# Substitutions in a minibinder against a TOD1/MUCI70-like protein

The target was the TOD1/MUCI70 glycosyltransferase-like domain-containing protein from Phaeodactylibacter xiamenensis.

Target sequence: MQFTGSAILSLFREALRQSPFVLFRHPYRDCIYEEADWCTRHHKDDPVLIQKTVDTIRTQNYPPHQGLAACGLIARQHHHAAVIQFSNAWWHFYQQHSRRDQLSFNYIAWQQQLPFRALPINIYDNPYLSIAPHKNRG

Starting binder: QRVRIDTPDGISILLPDDDRSIRFKTPDLVVDKETVTIPDDKTKLRVYRLEDPIAPPSEEKPVELMPDGLPVAELARYLQ

Structure prediction before any mutation:
Amino acid sequence: MQFTGSAILSLFREALRQSPFVLFRHPYRDCIYEEADWCTRHHKDDPVLIQKTVDTIRTQNYPPHQGLAACGLIARQHHHAAVIQFSNAWWHFYQQHSRRDQLSFNYIAWQQQLPFRALPINIYDNPYLSIAPHKNRG
Amino acid sequence: QRVRIDTPDGISILLPDDDRSIRFKTPDLVVDKETVTIPDDKTKLRVYRLEDPIAPPSEEKPVELMPDGLPVAELARYLQ
């Protein structure tokens, strides 16, 4: 009998054959607006910056329930032109808004038409990795 | 502080700044009785610390954590 483990790098290489930017689907929520409310209630960032982020996104008519990525682990083709363009746009938005990457990733990907792939794998329950809360402040 | 892991074939893996630690589960090794298979054991990885993991390349100030590279099989141990 042969046991085959799955390497996270092999998973990402296979997925990156189809998309230049890969991460996991959020296991619990599928809406930036609901995620913003959750982050406010759970004190994940300055509520003023969260509201600024939501207001900006709403002003651009971003629809609710367009999916939500779990941004804790990202794999990308680092030199791909679409990835560079997206990364520039995301960085500039991030500097002026909430620092919670999950509050802006799906919006900027929509705006920049990044062909990302959110794998249907629960980042908290999978054979590749485990997640624990940060133990301390910086 | 965040980590970027680069492969020689142009893939980067980012651990964006958030309130969670990620630890990869072994194995990048497959063990079957008398054989050990390492799916990607020959690839050496470059591991960097970044000030901000979503910064575009022109804004990055990377500090390489392992100048000699890291075999894939050792990655999970390093990122604890």
């Amino acid at each position: 009998m042969q046991f085959t483990g799955s390497a996270i790098l092999s998973l990402f290489r296979e997925a990156l054959r189809q998309s230049p930017f890969v991460l996991f689907r959020h296991p619990y929520r599928d809406c930036i607006y609901e995620e913003a409310d959750w982050c406010t209630r759970h004190h994940k960032d300055d509520p003023v910056l969260i509201q600024k982020t939501v207001d900006t996104i709403r002003t651009q008519n971003y629809p609710p329930h367009q999916g939500l990525a779990a941004c804790g682990l990202i794999a990308r083709q680092h030199h791909h032109a679409a990835v560079i363009q997206f990364s520039n746009a995301w960085w500039h938005f991030y500097q002026q808004h909430s620092r919670r990457d999950q509050l802006s990733f799906n919006y900027i990907a929509w705006q920049q038409q990044l062909p990302f792939r959110a794998l249907p794998i629960n980042i908290y329950d999978n054979p590749y990795l485990s997640i624990a809360p940060h133990k301390n402040r910086g | 502080q965040r980590v970027r892991i680069d492969t020689p074939d142009g893939i980067s893996i980012l651990l964006p700044d958030d309130d969670r630690s990620i630890r990869f589960k072994t194995p990048d090794l497959v063990v079957d009785k008398e054989t050990v298979t390492i799916p990607d054991d020959k690839t050496k990885l470059r591991v960097y610390r970044l000030e901000d993991p979503i910064a575009p390349p022109s804004e990055e100030k990377p500090v390489e954590l392992m100048p000699d590279g890291l075999p894939v099989a050792e990655l999970a141990r390093y990122l604890q």

Every structure here was computed, and each substitution's effect was inferred from a model's score for the interface rather than measured.

## A55R

We begin in a binder loop, where Ala55 rested against the target's Trp91. With arginine there, predicted affinity increased, and this variant became the baseline. Arg55 still met Trp91, perhaps offering its ring more surface. Elsewhere, the binder's Arg2 lost a salt bridge to the target's Asp101, and binder Asp17 came near that like charge.

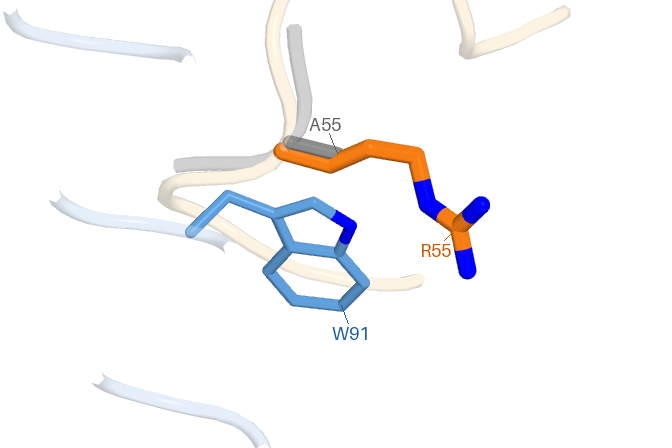
A55R beside the target's Trp91, with the old side chain gray, the new one orange and target residues blue. These views use one predicted model apiece and draw its polar contacts as dashes; a bond that most other predictions lack is treated as absent in the text.

## Q1M and K44E

Neither Gln1 nor Lys44, both in binder loops, had a steady partner on the target. Replacing them together was predicted to improve binding, and both substitutions were carried forward. Met1 only grazed the target's His134, and Glu44 made no lasting contact. Binder Asp18 and Thr26 gained hydrogen bonds to target His134 and Ala7, so the benefit may have been indirect.

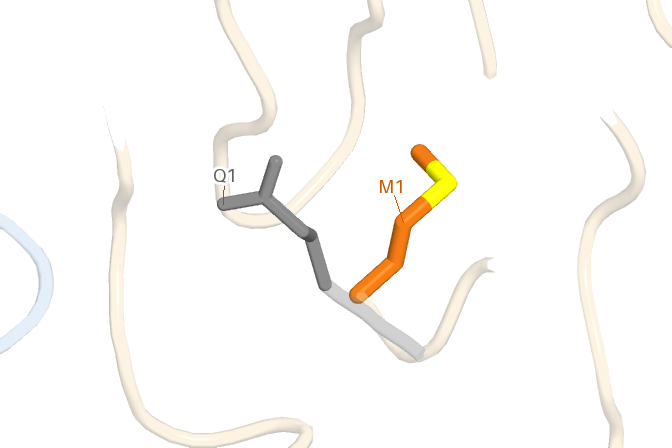
Q1M, with no target residue close enough to draw.

## T7D and R55F

Thr7, in the binder's first strand, brushed the target's Leu9 and Arg13, while Arg55 lay on target Trp91. This variant was far less likely to bind, by the model. No reliable pose emerged, so we cannot say which substitution was responsible.

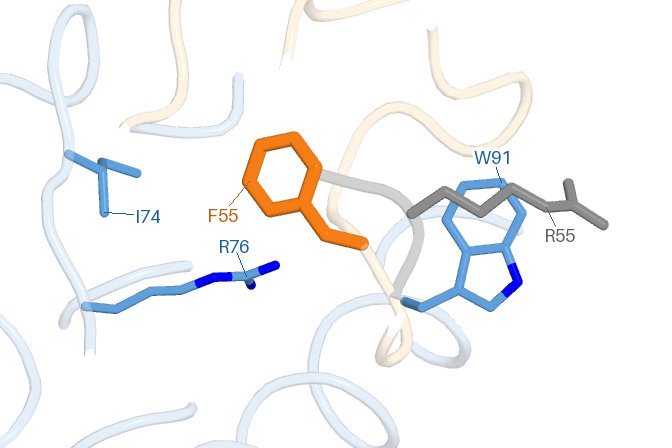
R55F with the target's Ile74, Arg76 and Trp91.

## D32Q

The binder's loop residue Asp32 hydrogen-bonded to the target's His134. Glutamine made predicted affinity fall sharply. Gln32 found no steady partner, suggesting that a short, negatively charged side chain suited this site.

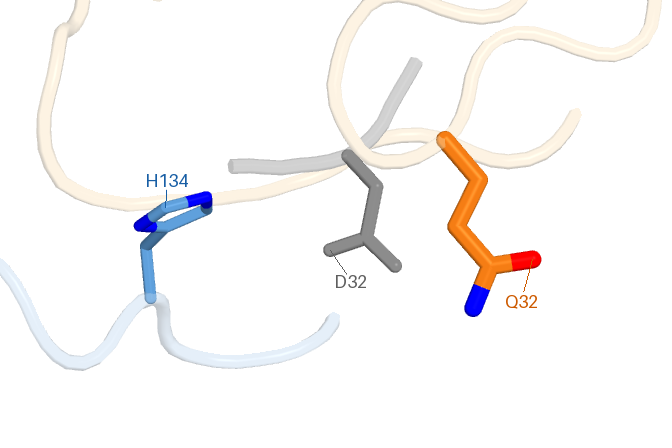
D32Q near the target's His134.

## R55W

Here tryptophan replaced the binder's Arg55, which lay against target Trp91. The variant was inferior by the score. Trp55 left Trp91 to pack on the target's His78, its backbone bonding to Arg76. Binder Pro56 also lost target Ser87 and Asn88, so the bulky ring probably displaced the loop.

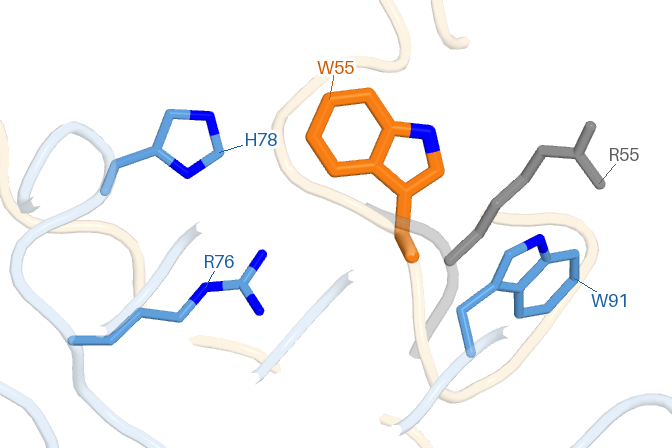
R55W with the target's Arg76, His78 and Trp91.

## K33D and D52N

In the binder's loops, Lys33 packed and made a backbone hydrogen bond with target His134, and Asp52 touched target Trp91. The pair of substitutions was predicted to impair binding. Both new residues kept those contacts, which leaves the decline unexplained.

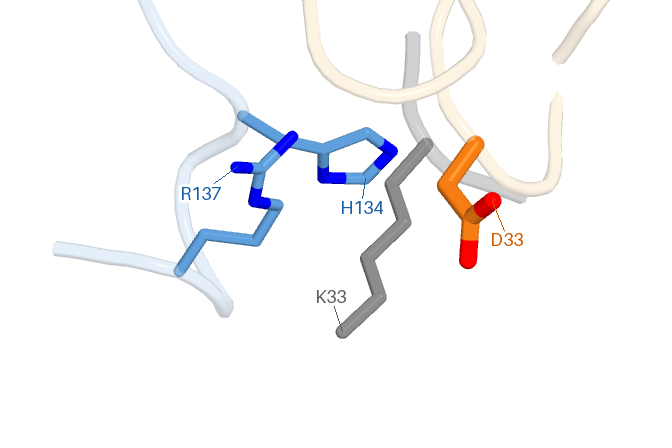
K33D with the target's His134 and Arg137.

## R4M and L14D

Arg4, in the binder's first strand, leaned on target His78. Leu14, in the second, packed against target Ile74 and paired with its backbone. Predicted affinity decreased greatly. Met4 had no stable contact, while Asp14 kept the backbone bond but traded its packing for a salt bridge to target Arg76. That bridge apparently could not offset the losses, which included two hydrogen bonds from binder Ser12.

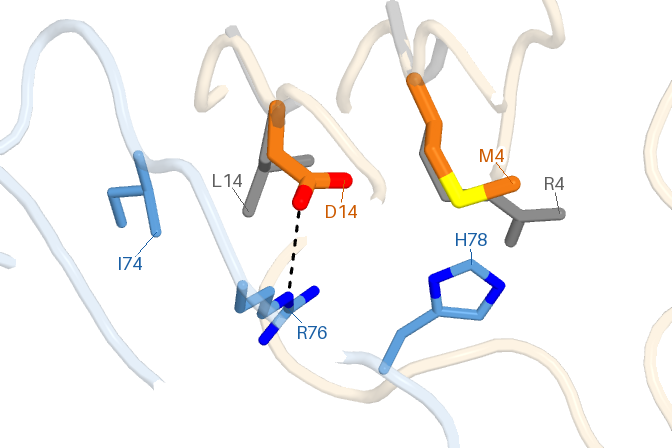
L14D and R4M with the target's Ile74, Arg76 and His78.

## R55H

Now consider histidine in place of the binder's Arg55, the neighbor of target Trp91. By the model, binding became much less likely. His55 made a backbone hydrogen bond to target Arg76, and both it and binder Pro56 let go of Trp91. As with tryptophan, a ring here seems to have pulled the loop from its seat.

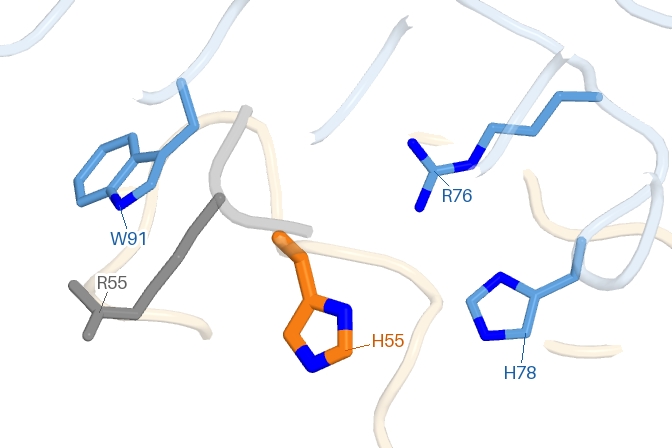
R55H with the target's Arg76, His78 and Trp91.

## R23A

Arg23, in the binder's third strand, paired backbone to backbone with the target's Ser130. Alanine was far inferior by the score. The backbone bond survived, so the contacts do not explain the result.

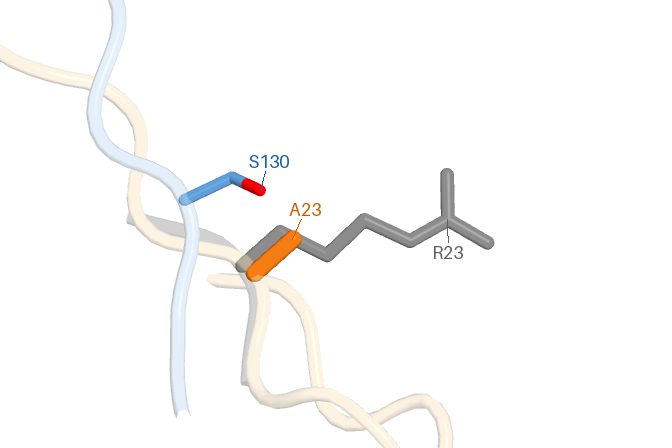
R23A beside the target's Ser130.

## K25F and R55I

The binder's loop residue Lys25 bonded to the backbone of target Tyr128 and packed on Tyr128 and Leu129, while Arg55 met target Trp91. Predicted affinity was essentially unchanged, and the baseline stayed. Phe25 spread across target Pro127 through Ser130, and Ile55 held on to Trp91. Both substitutions may have been neutral, or their effects may have canceled.

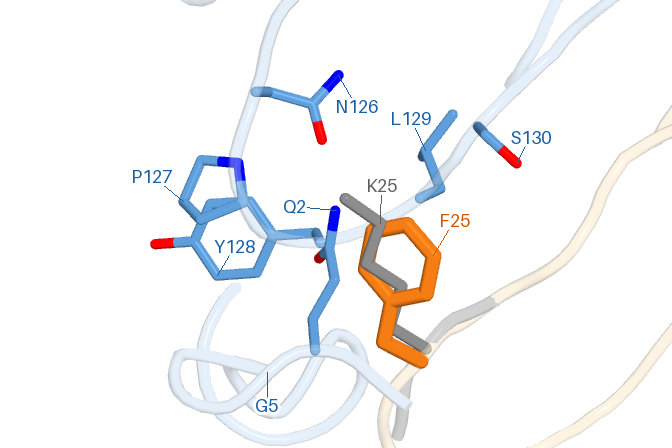
K25F with nearby target residues, including Pro127, Tyr128, Leu129 and Ser130.

## R77Q and Y78F

Arg77 and Tyr78 sat in the binder's helix, without steady target contacts. This variant was predicted to impair binding severely. Neither replacement engaged the target, but binder Thr26 lost its backbone bond to target Ala7. An effect through the binder's own fold is possible, though unproven.

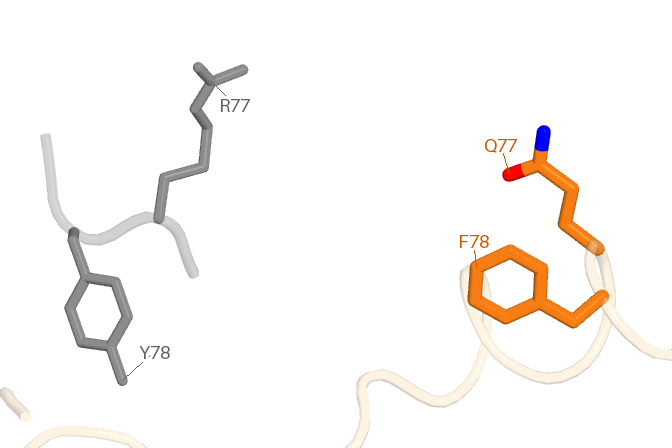
R77Q and Y78F, with the old binder laid onto the new pose and no target residue close enough to draw.

## P57Y

Pro57, in a binder loop, packed against the target's His78. With tyrosine, the design was more likely to bind, by the model, and it became the baseline. Tyr57 kept the packing and added a hydrogen bond to His78, while the backbones of binder Gly10 and Ser12 also gained bonds to that histidine. A ring bearing a hydroxyl plausibly suited a partner that is both aromatic and polar.

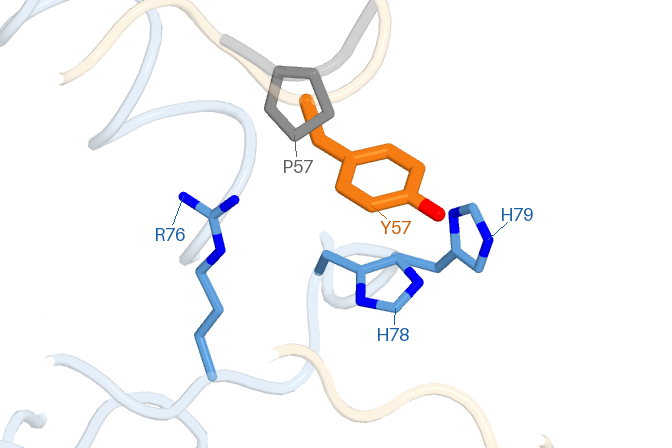
P57Y with the target's Arg76, His78 and His79.

## S21P and D32T

Ser21, in the binder's third strand, paired with the backbone of target Ala132. It also hydrogen-bonded to target His134, as did binder Asp32, which formed a salt bridge with target Arg137. Predicted affinity dropped steeply. Pro21 kept a backbone bond to Ala132 and packed against it, but Thr32 had no steady contact. Losing both bonds to His134, along with the salt bridge, probably mattered.

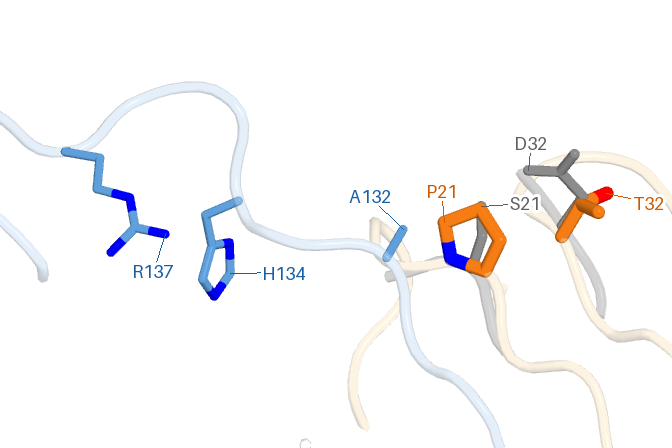
S21P and D32T with the target's Ala132, His134 and Arg137.

## I11Q and L45M

Two greasy binder residues were replaced here: Ile11, in the second strand against target Leu16, and Leu45, in a loop against target Leu9. The result was far inferior by the score. The model could not place this binder with confidence. Disrupted hydrophobic packing is one possible cause, but we cannot separate the two substitutions.

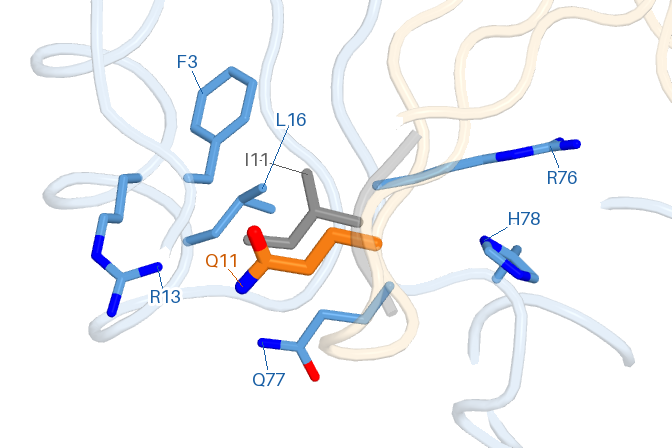
I11Q with nearby target residues, including Arg13, Leu16 and Gln77.

## S12I and I13Y

In the binder's second strand, Ser12 hydrogen-bonded to target Arg76 and His78, while Ile13 packed on target Leu9 and Phe12. These substitutions were predicted to impair binding. The pose shifted: Ile12 now touched target Phe12, Tyr13 paired with target Ile74 and contacted Arg76, and binder Ile11 took over the backbone bond to Arg76. The strand appears to have slipped by one residue, perhaps to bury its new isoleucine.

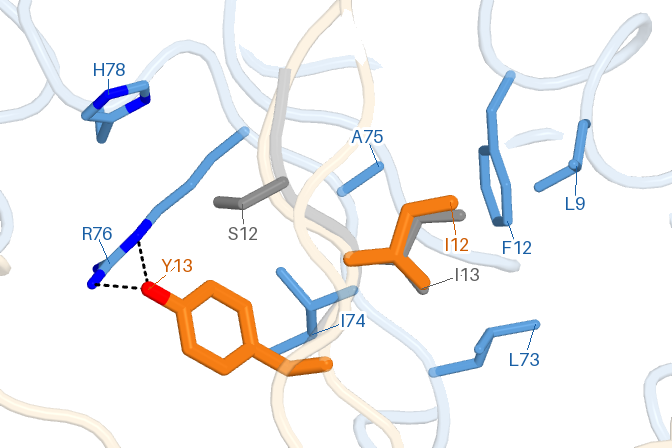
S12I and I13Y with nearby target residues, including Phe12, Ile74, Arg76 and His78.

## I11L

The binder's Ile11, which lay against target Leu16, was next changed to its isomer leucine. The variant was much less likely to bind, by the model. Leu11 kept Leu16 and reached target Gln77, yet binder Asp18, Ser21 and Asp32 all lost hydrogen bonds to target His134. Isoleucine's branching near the backbone favors strands, and may have helped hold the binder in position.

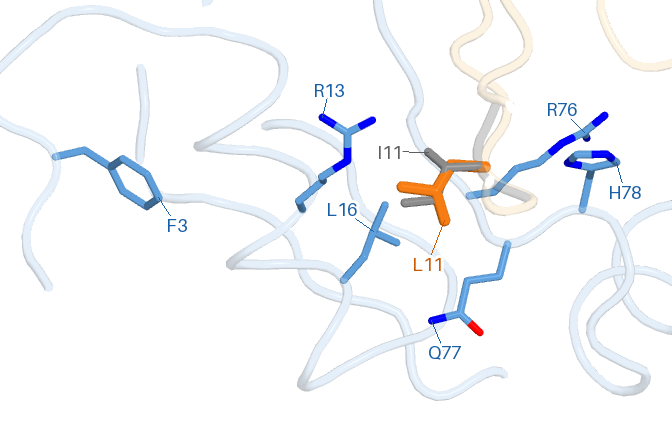
I11L with nearby target residues, including Leu16 and Gln77.

## R23L

We return to the binder's Arg23, backbone partner of target Ser130, this time with leucine. Predicted affinity decreased by a wide margin. The backbone bond persisted, although binder Ile22 lost target Ile131 and Tyr57 lost its hydrogen bond to target His78. Given the alanine result, arginine's charge or length probably mattered in a way its own contacts do not show.

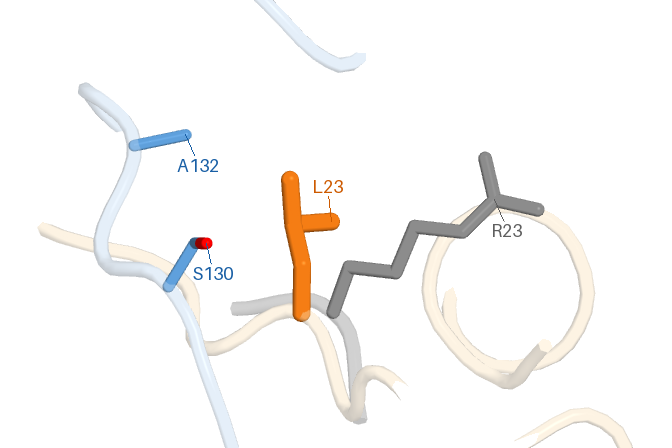
R23L with the target's Ser130 and Ala132.

## I54R

The binder's loop residue Ile54 nestled among the target's Trp90, Trp91 and Tyr94. Arginine was predicted to impair binding greatly. Arg54 gained a hydrogen bond to Tyr94 and a salt bridge to target Asp101, but lost Trp90. This aromatic cluster seems to have preferred compact hydrophobic packing to new polar bonds.

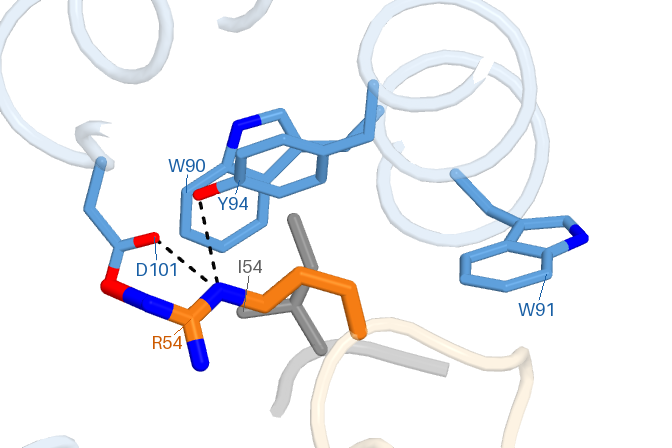
I54R with the target's Trp90, Trp91, Tyr94 and Asp101.

## D19P

Asp19, in the loop before the binder's third strand, paired with the backbone of target His134. By the score, proline was far inferior. The pose shifted, Pro19 had no steady contact, and binder Asp18 also lost its bond to His134. Proline's rigid ring and missing amide hydrogen probably disrupted the pairing.

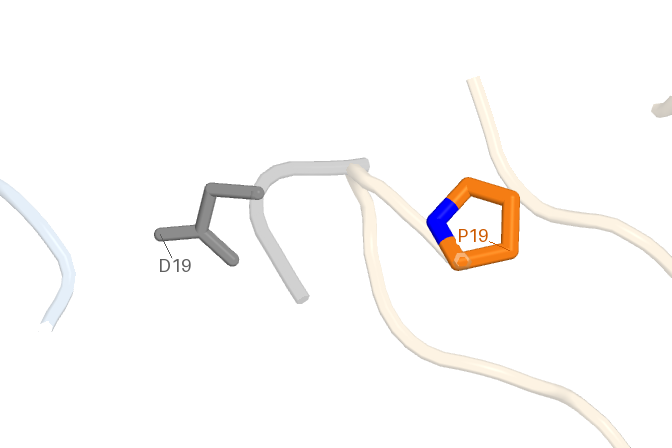
D19P, with the old binder laid onto the new pose and no target residue close enough to draw.

## The resulting design

The best design carried Q1M, K44E, A55R and P57Y. Its interface was modeled with confidence, and its predicted affinity was far above that of the start.

Final binder: MRVRIDTPDGISILLPDDDRSIRFKTPDLVVDKETVTIPDDKTELRVYRLEDPIRPYSEEKPVELMPDGLPVAELARYLQ

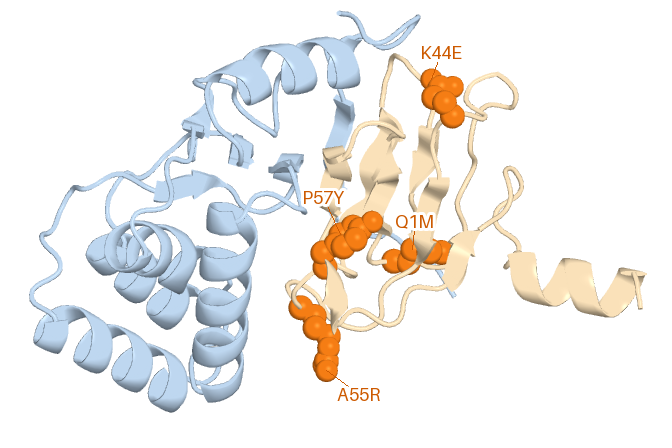
The whole final complex, with the target pale blue, the binder pale orange and the side chains that differ from the start as orange spheres.

## What this target wants

So what did the predictions favor? At the center were two binder strands paired with the target's backbone: Ser12 and Leu14 along target Arg76 and Ile74, and residues 19 to 25 along target His134 to Tyr128. The favored designs kept binder Ile11, Ile13, Leu15 and Phe24 against the target's hydrophobic Leu16, Phe12, Leu73 and Ile8.

The target's histidines favored hydrogen-bonding partners: binder Ser12 and Tyr57 at His78, and Ser21 and Asp32 at His134, with Asp32 also reaching target Arg137. The aromatic patch of Trp90, Trp91 and Tyr94 favored isoleucine at binder position 54, with arginine beside it at 55.

The predictions argued against rings at binder position 55, proline at 19, leucine at 11, loss of Arg23 or Asp32, and trading hydrophobic packing for a salt bridge. They also counseled care with residues that make no target contact, since changing those could move predicted affinity in either direction.